The target is an acetyltransferase from Amylolactobacillus.

Target sequence: MNITWHIKPFNKLSTMELFGLVRLRIAVFVTEQQITEPELDDQDLESYHVFGTDETGRVVGVARFFFEDSKLLVGRVAVDQSLRHAHIGSRMLIAIEDYVREHNLAETIYLHAQLYIKDFYLSLGYEPIGDIFLEADIKHIMMAKKLN

Starting nanobody, numbered sequentially along the chain: QVQLQESGGGLVAAGGSLRLSCAASGNNFKPNRMGWYRQAPGKERELVASIFFPGYEIYADSVKGRFTISRDNAKNTVYLAMASLKPEDTAVYYCAAGLRSRGGGNLYSPERFDYWGQGTQVTVSS

Predicted starting complex, target first:
């Protein structure tokens, strides 16, 4: 499956790109996971948005990244439910790491991993930091990967 | 503990130019936003310009086309280039930085910034 990865600041998204990435986030976090916390927030305005499009232009994977307390944090990682067996998530994280390295944005990438998906990030070289915590009433652990 | 230090203020004739600098000190400082605010005597502090990571810029209507915000990541410094200065630009100019998103309200509001400099005076004479 051919996926084109795009990484753009919020203000450089077209309306259709924004619609596609928000549609996928809502499908995964709200409809599927039934998270009741607001899905869109002000951090979206200050983030790079990552999205992958298939050959028809449909958004099949999304994430965002930004600085929080001087750490580059990746969040809102979501893959189309029908395509989760196709390694889209790992390809997406690799694209983010390459972008961050190429543009010298940070030496370490951080993320708040939902605890049930911890092994996915471990397989990509992320390591847990600190204790389990709750976010939107879901167990999370901070994970980090030093680039290079 | 982040410290912001402005420089470049002074007295300038109307129509002139100045460039303000704001140097940030502190270990591992990577703000999600930096900006310039100004306060004239008897007035509230108001936005002049902000620059966001990943790099887009906003300006107050009163300065669009005349002022340019920029930054140098290697020097951890943000600049405000001010051209075609007018007497109404006279104010104390403050540098500000935000490390976290703050929910609700106006993206341009000063409450969204965590750190402030001491200010530098800009005076534009007729």
């Amino acid at each position: 499956m051919n996926i084109t990865w795009h990484i753009k600041p919020f203000n450089k998204l077209s309306t259709m790109e924004l619609f596609g990435l928000v549609r996928l986030r809502i499908a995964v976090f709200v409809t599927e996971q039934q998270i009741t916390e607001p899905e869109l927030d002000d951090q979206d305005l200050e983030s790079y948005h990552v999205f992958g499009t298939d050959e028809t232009g449909r958004v099949v994977g999304v994430a965002r990244f930004f600085f929080e307390d001087s750490k580059l944090l990746v969040g809102r990682v979501a893959v189309d439910q029908s395509l989760r067996h196709a390694h889209i998530g790992s390809r997406m994280l690799i694209a983010i790491e390459d972008y961050v390295r190429e543009h010298n944005l940070a030496e370490t990438i951080y993320l708040h991993a939902q605890l049930y998906i911890k092994d996915f990030y471990l397989s990509l070289g992320y390591e847990p930091i600190g204790d389990i915590f709750l976010e939107a009433d879901i167990k999370h652990i901070m994970m980090a990967k030093k680039l290079n | 503990q982040v410290q912001l230090q402005e420089s470049g203020g002074g007295l300038v004739a109307a129509g002139g130019s100045l460039r303000l600098s704001c140097a940030a000190s502190g270990n591992n400082f990577k703000p999600n936003r930096m900006g310039w605010y100004r306060q004239a005597p008897g007035k509230e502090r108001e936005l002049v310009a902000s620059i966001f990571f990943p790099g887009y810029e906003i300006y107050a209507d009163s300065v669009k086309g005349r002022f340019t915000i920029s930054r140098d990541n290697a020097k951890n410094t943000v600049y405000l280039a001010m051209a075609s200065l007018k007497p109404e630009d006279t104010a104390v100019y403050y540098c500000a930085a935000g490390l976290r998103s703050r929910g609700g309200g106006n993206l341009y509001s000063p409450e969204r910034f965590d750190y402030w400099g001491q200010g530098t005076q800009v005076t534009v004479s007729s």

All structures and outcomes here are computational predictions, judged at the binding interface, and none is a measurement.

The nanobody variant R33K/G103L leaves predicted binding essentially unchanged. In CDR1, lysine keeps the salt bridge that R33 makes with target E46, suggesting that either positive side chain serves. In CDR3, G103 only grazes target D42, and leucine finds no steady partner. Despite a few new contacts elsewhere, the starting design remains the incumbent, the best design so far.

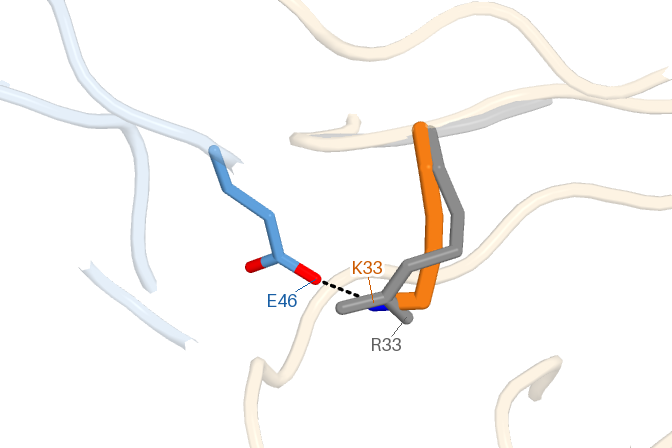
R33K beside target E46, with the old side chain gray, the new one orange and target residues blue. In every panel, a dashed line is a polar contact in that particular model; the discussion ignores those that don't recur across predictions.

N28S/K30R is expected to reduce affinity. Both CDR1 positions keep their backbone hydrogen bonds to target S70, and arginine still rests against target F67 and S70. What disappears is the lysine's hydrogen bond to the backbone of target L105, a possible cause of the decline.

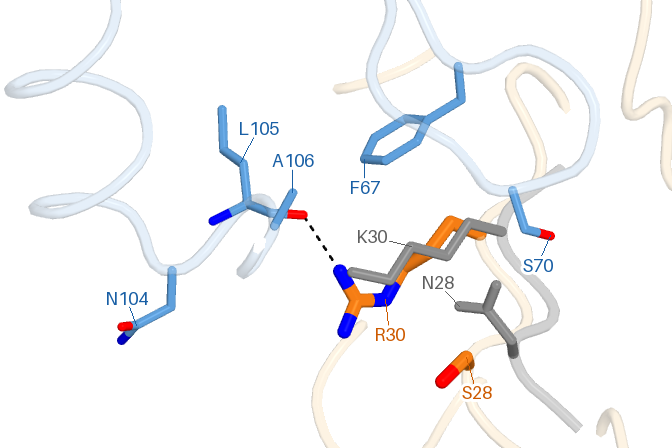
N28S and K30R near target F67, S70 and L105.

With F29Y/L107M, predicted binding is much weaker. In the incumbent, F29 only brushes target S70, while L107 lies against L45 on a target helix. The variant cannot be placed reliably on the target, so there are no new contacts to show which mutation is responsible.

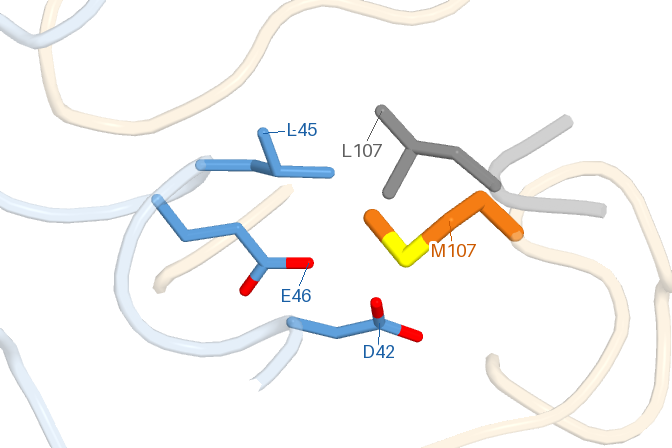
L107M with target D42, L45 and E46.

F53W/Y56R, in CDR2, is disfavored by the calculation. Tryptophan extends the phenylalanine's contact with target F67 to Y48, F65, F66 and L105, and arginine trades packing against target N11 for a salt bridge with E46. However, binder N32 loses its hydrogen bond to target E46, and binder S101 and L107 lose their packing on target Q43 and L45. The local gains may cost fit elsewhere.

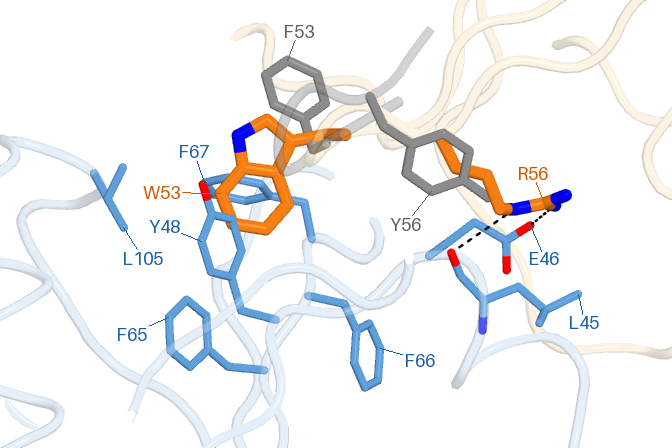
F53W and Y56R among target E46, Y48, F65, F66, F67 and L105.

N32Q/L107Y is expected to be a far weaker binder. The incumbent's N32 hydrogen-bonds to target E46 and the backbone of F67, and its L107 touches target L45. Both replacements are larger and may crowd these sites, but the variant's position is too uncertain to tell.

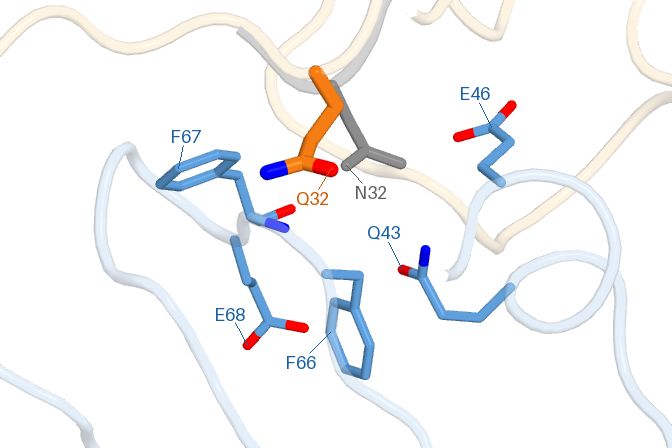
N32Q, overlaid on the incumbent's pose, near target E46, F67 and E68.

Predicted binding is sharply reduced for F29Y/R102W, which has no dependable binding orientation. The original residues make only glancing contact, F29 with target S70 and R102 with target D42, so the contacts do not explain the loss. F29Y has now appeared in two heavily disfavored variants, though never alone.

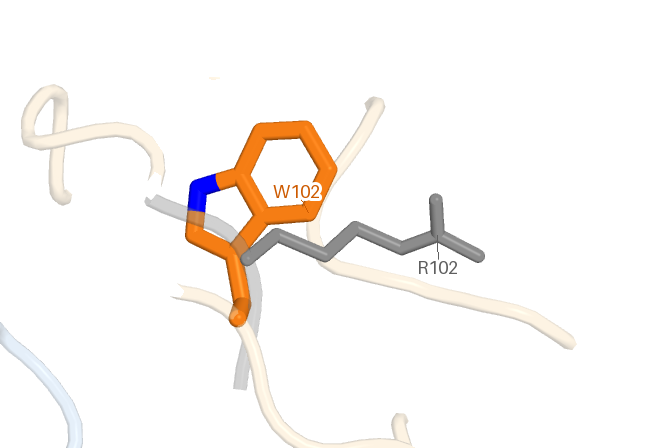
R102W, with no target residue near enough to be drawn.

G103R/G104N is expected to enhance affinity. Where glycine hardly reached target D42, R103 makes a backbone-to-backbone hydrogen bond with it, lies against target D41, and forms salt bridges with target D41 and E135. Binder N104 stays peripheral, so the arginine's match to this acidic patch is the likelier cause, although the pair does not separate them. The gain comes despite the like charge of nearby target R76 and the loss of binder R100's salt bridge to target D69. This variant becomes the incumbent.

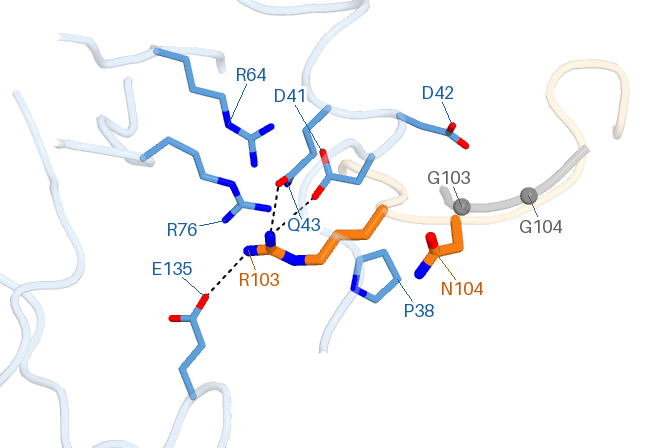
G103R and G104N near target D41, D42, R76 and E135.

R33Y alone makes predicted binding much weaker, leaving no trustworthy model of the complex. Tyrosine cannot reproduce the salt bridge to target E46. Since lysine was tolerated here, the position appears to need a positive, flexible side chain.

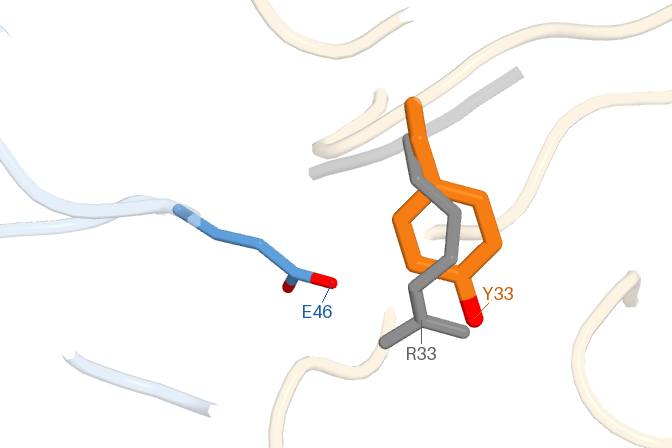
R33Y next to target E46.

The calculation strongly disfavors K30H/R33P and cannot settle on a placement for it. Proline removes the charge that pairs with target E46 and constrains the CDR1 backbone, while histidine may be too short for the lysine's hydrogen bond to target L105. Either could contribute.

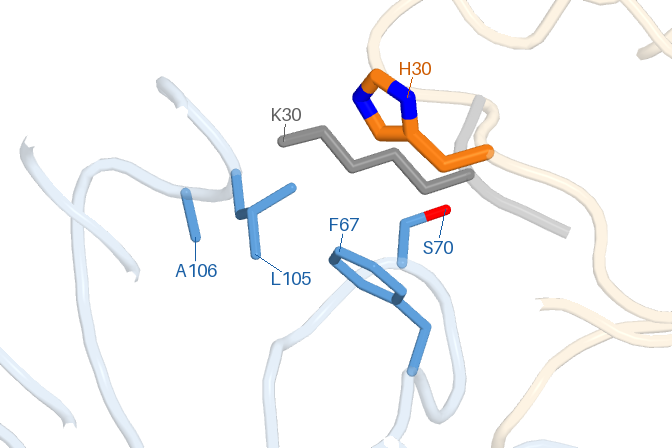
K30H, superimposed on the incumbent's pose, with target F67, S70 and L105.

Y56H reduces predicted binding. In the incumbent, the tyrosine nestles against target F10 and L45, whereas histidine merely skims target N11. Binder R103 also loses its packing against target D41. The smaller, more polar ring probably covers this hydrophobic surface less well.

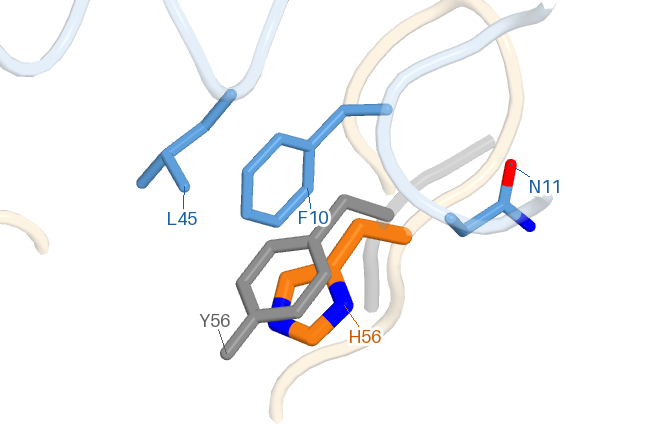
Y56H beside target F10, N11 and L45.

For Y56V/L107Y, expected affinity falls steeply. Both original residues touch target L45, with Y56 also reaching target F10 and L107 reaching target D42. Shrinking one while enlarging the other may spoil a shared fit, though no reliable structure is available to check this.

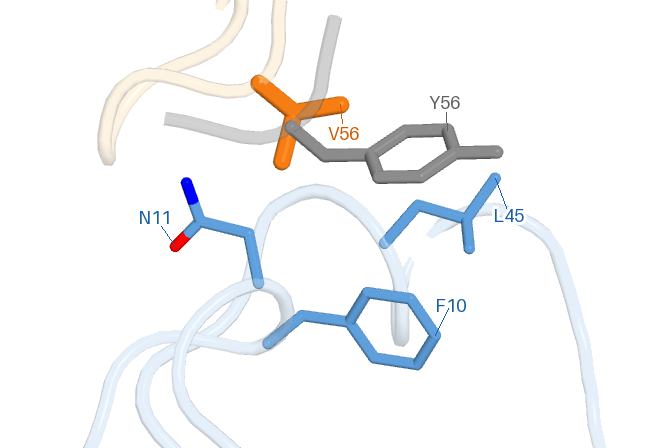
Y56V with target F10, N11 and L45.

R103Y/L107V is expected to be a weaker binder. Tyrosine lies against target D41 and D42 but gives up the salt bridges to D41 and E135, and the shorter valine scarcely reaches target D42 and L45. Lost charge pairing and looser packing are both plausible causes.

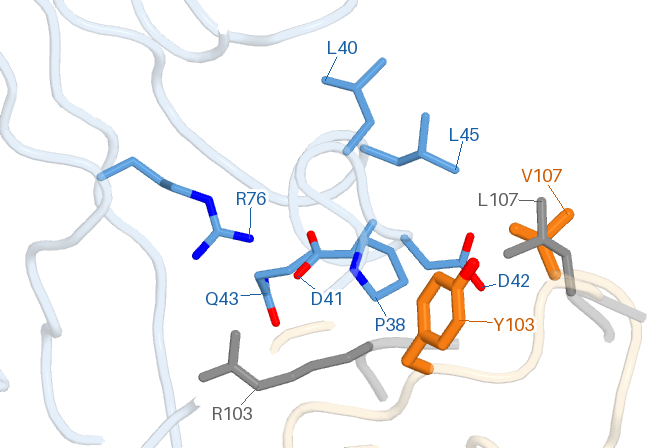
R103Y and L107V near target D41, D42 and L45.

Predicted binding is far weaker with N32L/F53N, whose placement on the target is unresolved. Leucine cannot supply the asparagine's side-chain hydrogen bond to the backbone of target F67. Binder F53 has only marginal contact with target L45, E46 and S47 at this stage, but losing its ring may also matter.

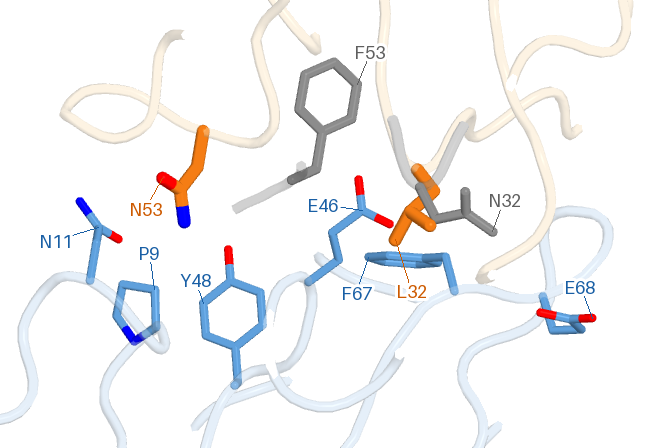
N32L and F53N among target E46, Y48 and F67.

G55L/L107V is disfavored by the calculation. Position 55 keeps its backbone hydrogen bond to target N11, but the neighboring binder P54 loses its packing against target E46 and S47. Valine again falls short of target D42 and L45, consistent with a need for leucine's reach.

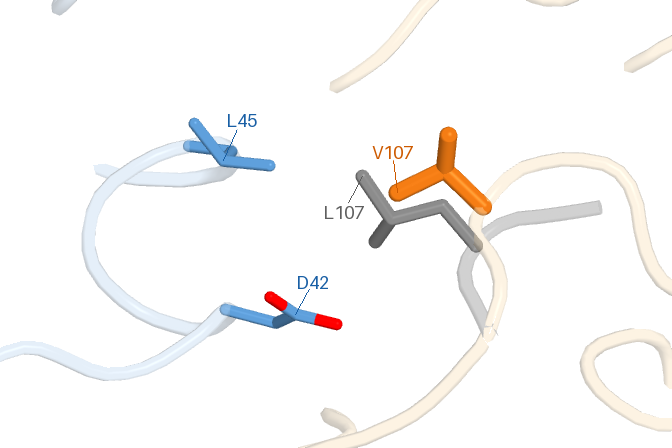
L107V beside target D42 and L45.

P54T greatly improves predicted binding. Threonine retains proline's contacts with the target strand residues P9 and Y48 and drops those with E46 and S47, while binder F53 now settles against target L105. Removing proline's ring may let CDR2 seat better, although the contacts alone hardly explain so large a gain. The mutation joins the incumbent.

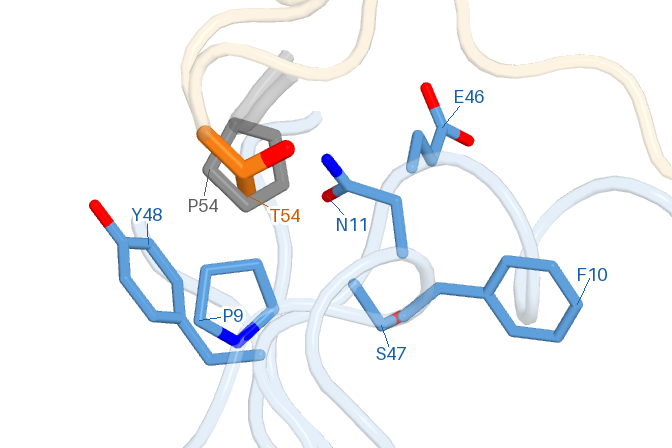
P54T with target P9, E46, S47 and Y48.

G55Y is expected to reduce affinity severely, and no convincing complex emerges. The glycine makes only slight contact with target N11, so its value may lie in its small size or backbone freedom. That would also fit the earlier variant containing G55L.

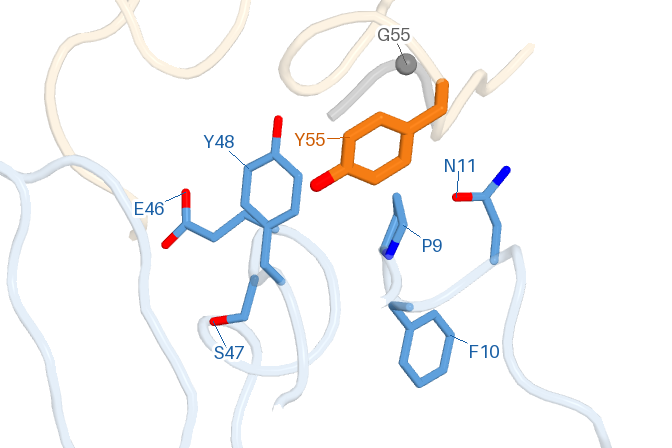
G55Y, laid over the incumbent's pose, near target P9, F10 and N11.

With L99I/R102H, predicted binding is stronger. Isoleucine preserves both the packing and the backbone hydrogen bond with target D69, and histidine, like arginine, stays at the fringe of target D42, Q43 and E46. Between them, binder S101 exchanges a backbone hydrogen bond to target E68 for packing against it. These small shifts do not clearly explain the gain or single out either mutation. Both are carried forward.

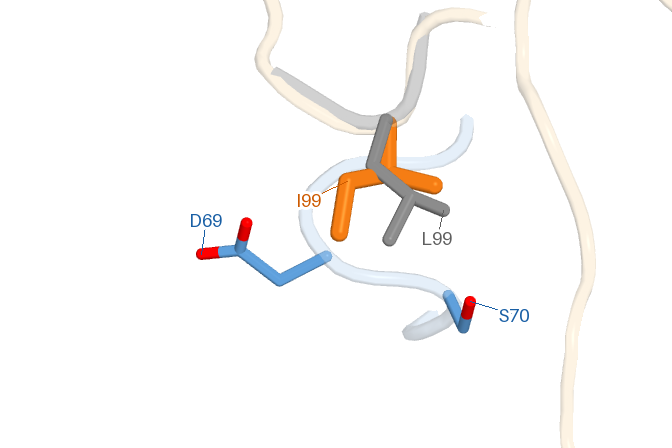
L99I next to target D69 and S70.

I99T/R103S weakens predicted binding. The backbone hydrogen bonds to target D69 and D42 survive, but threonine no longer packs against D69, and serine loses the salt bridges to target D41 and E135. Binder N32 also loses its hydrogen bond to target F67. The retained backbone bonds seem unable to make up for these losses, and the incumbent stands.

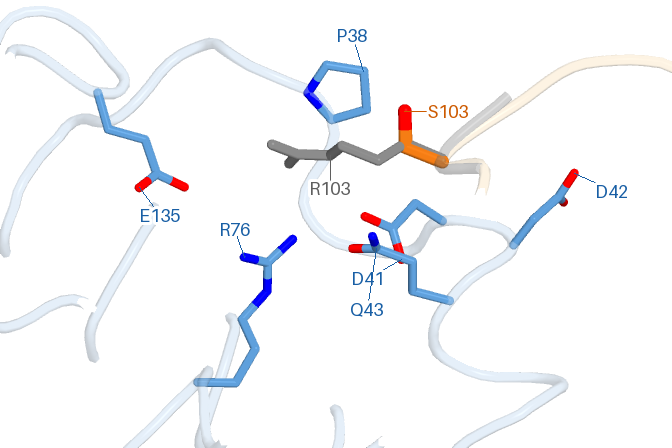
R103S near target D41, D42, Q43 and E135.

The best design overall carries P54T/L99I/R102H/G103R/G104N and is expected to be a much stronger binder than the starting nanobody, with a confidently modelled interface.

Final sequence: QVQLQESGGGLVAAGGSLRLSCAASGNNFKPNRMGWYRQAPGKERELVASIFFTGYEIYADSVKGRFTISRDNAKNTVYLAMASLKPEDTAVYYCAAGIRSHRNGNLYSPERFDYWGQGTQVTVSS

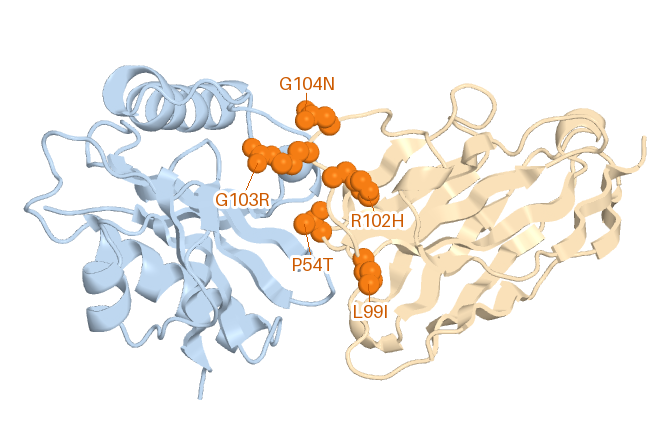
The final complex, with the target pale blue, the binder pale orange and side chains that differ from the start as orange spheres.

Against this target, the predictions favor positive side chains placed where they can reach acidic partners. Binder R103 pairs with target D41 and E135, and binder R112 with target D42. Arginine or lysine is preferred at binder position 33, although its earlier salt bridge to target E46 is not among the final contacts. Charge is not needed everywhere, as binder H102 shows.

Around these charges, the calculation favors closely fitted packing: tyrosine at binder position 56 against target F10 and L45, leucine at 107 against target L45, phenylalanine at 53 against target F67 and L105, threonine at 54 against target P9 and Y48, and an aliphatic residue at 99 against target D69. Polar binder residues complete the interface, with K30 hydrogen-bonding to target S70 and L105, N32 to target E46 and F67, and S101 to target Q43 and E46.

In the binder, single mutations argue against tyrosine at 33 or 55 and histidine at 56. Less directly, paired mutations suggest avoiding F29Y, the loss of charge at 103, and replacements for K30, N32, F53 or L107, since every variant with such a change is predicted to bind more weakly.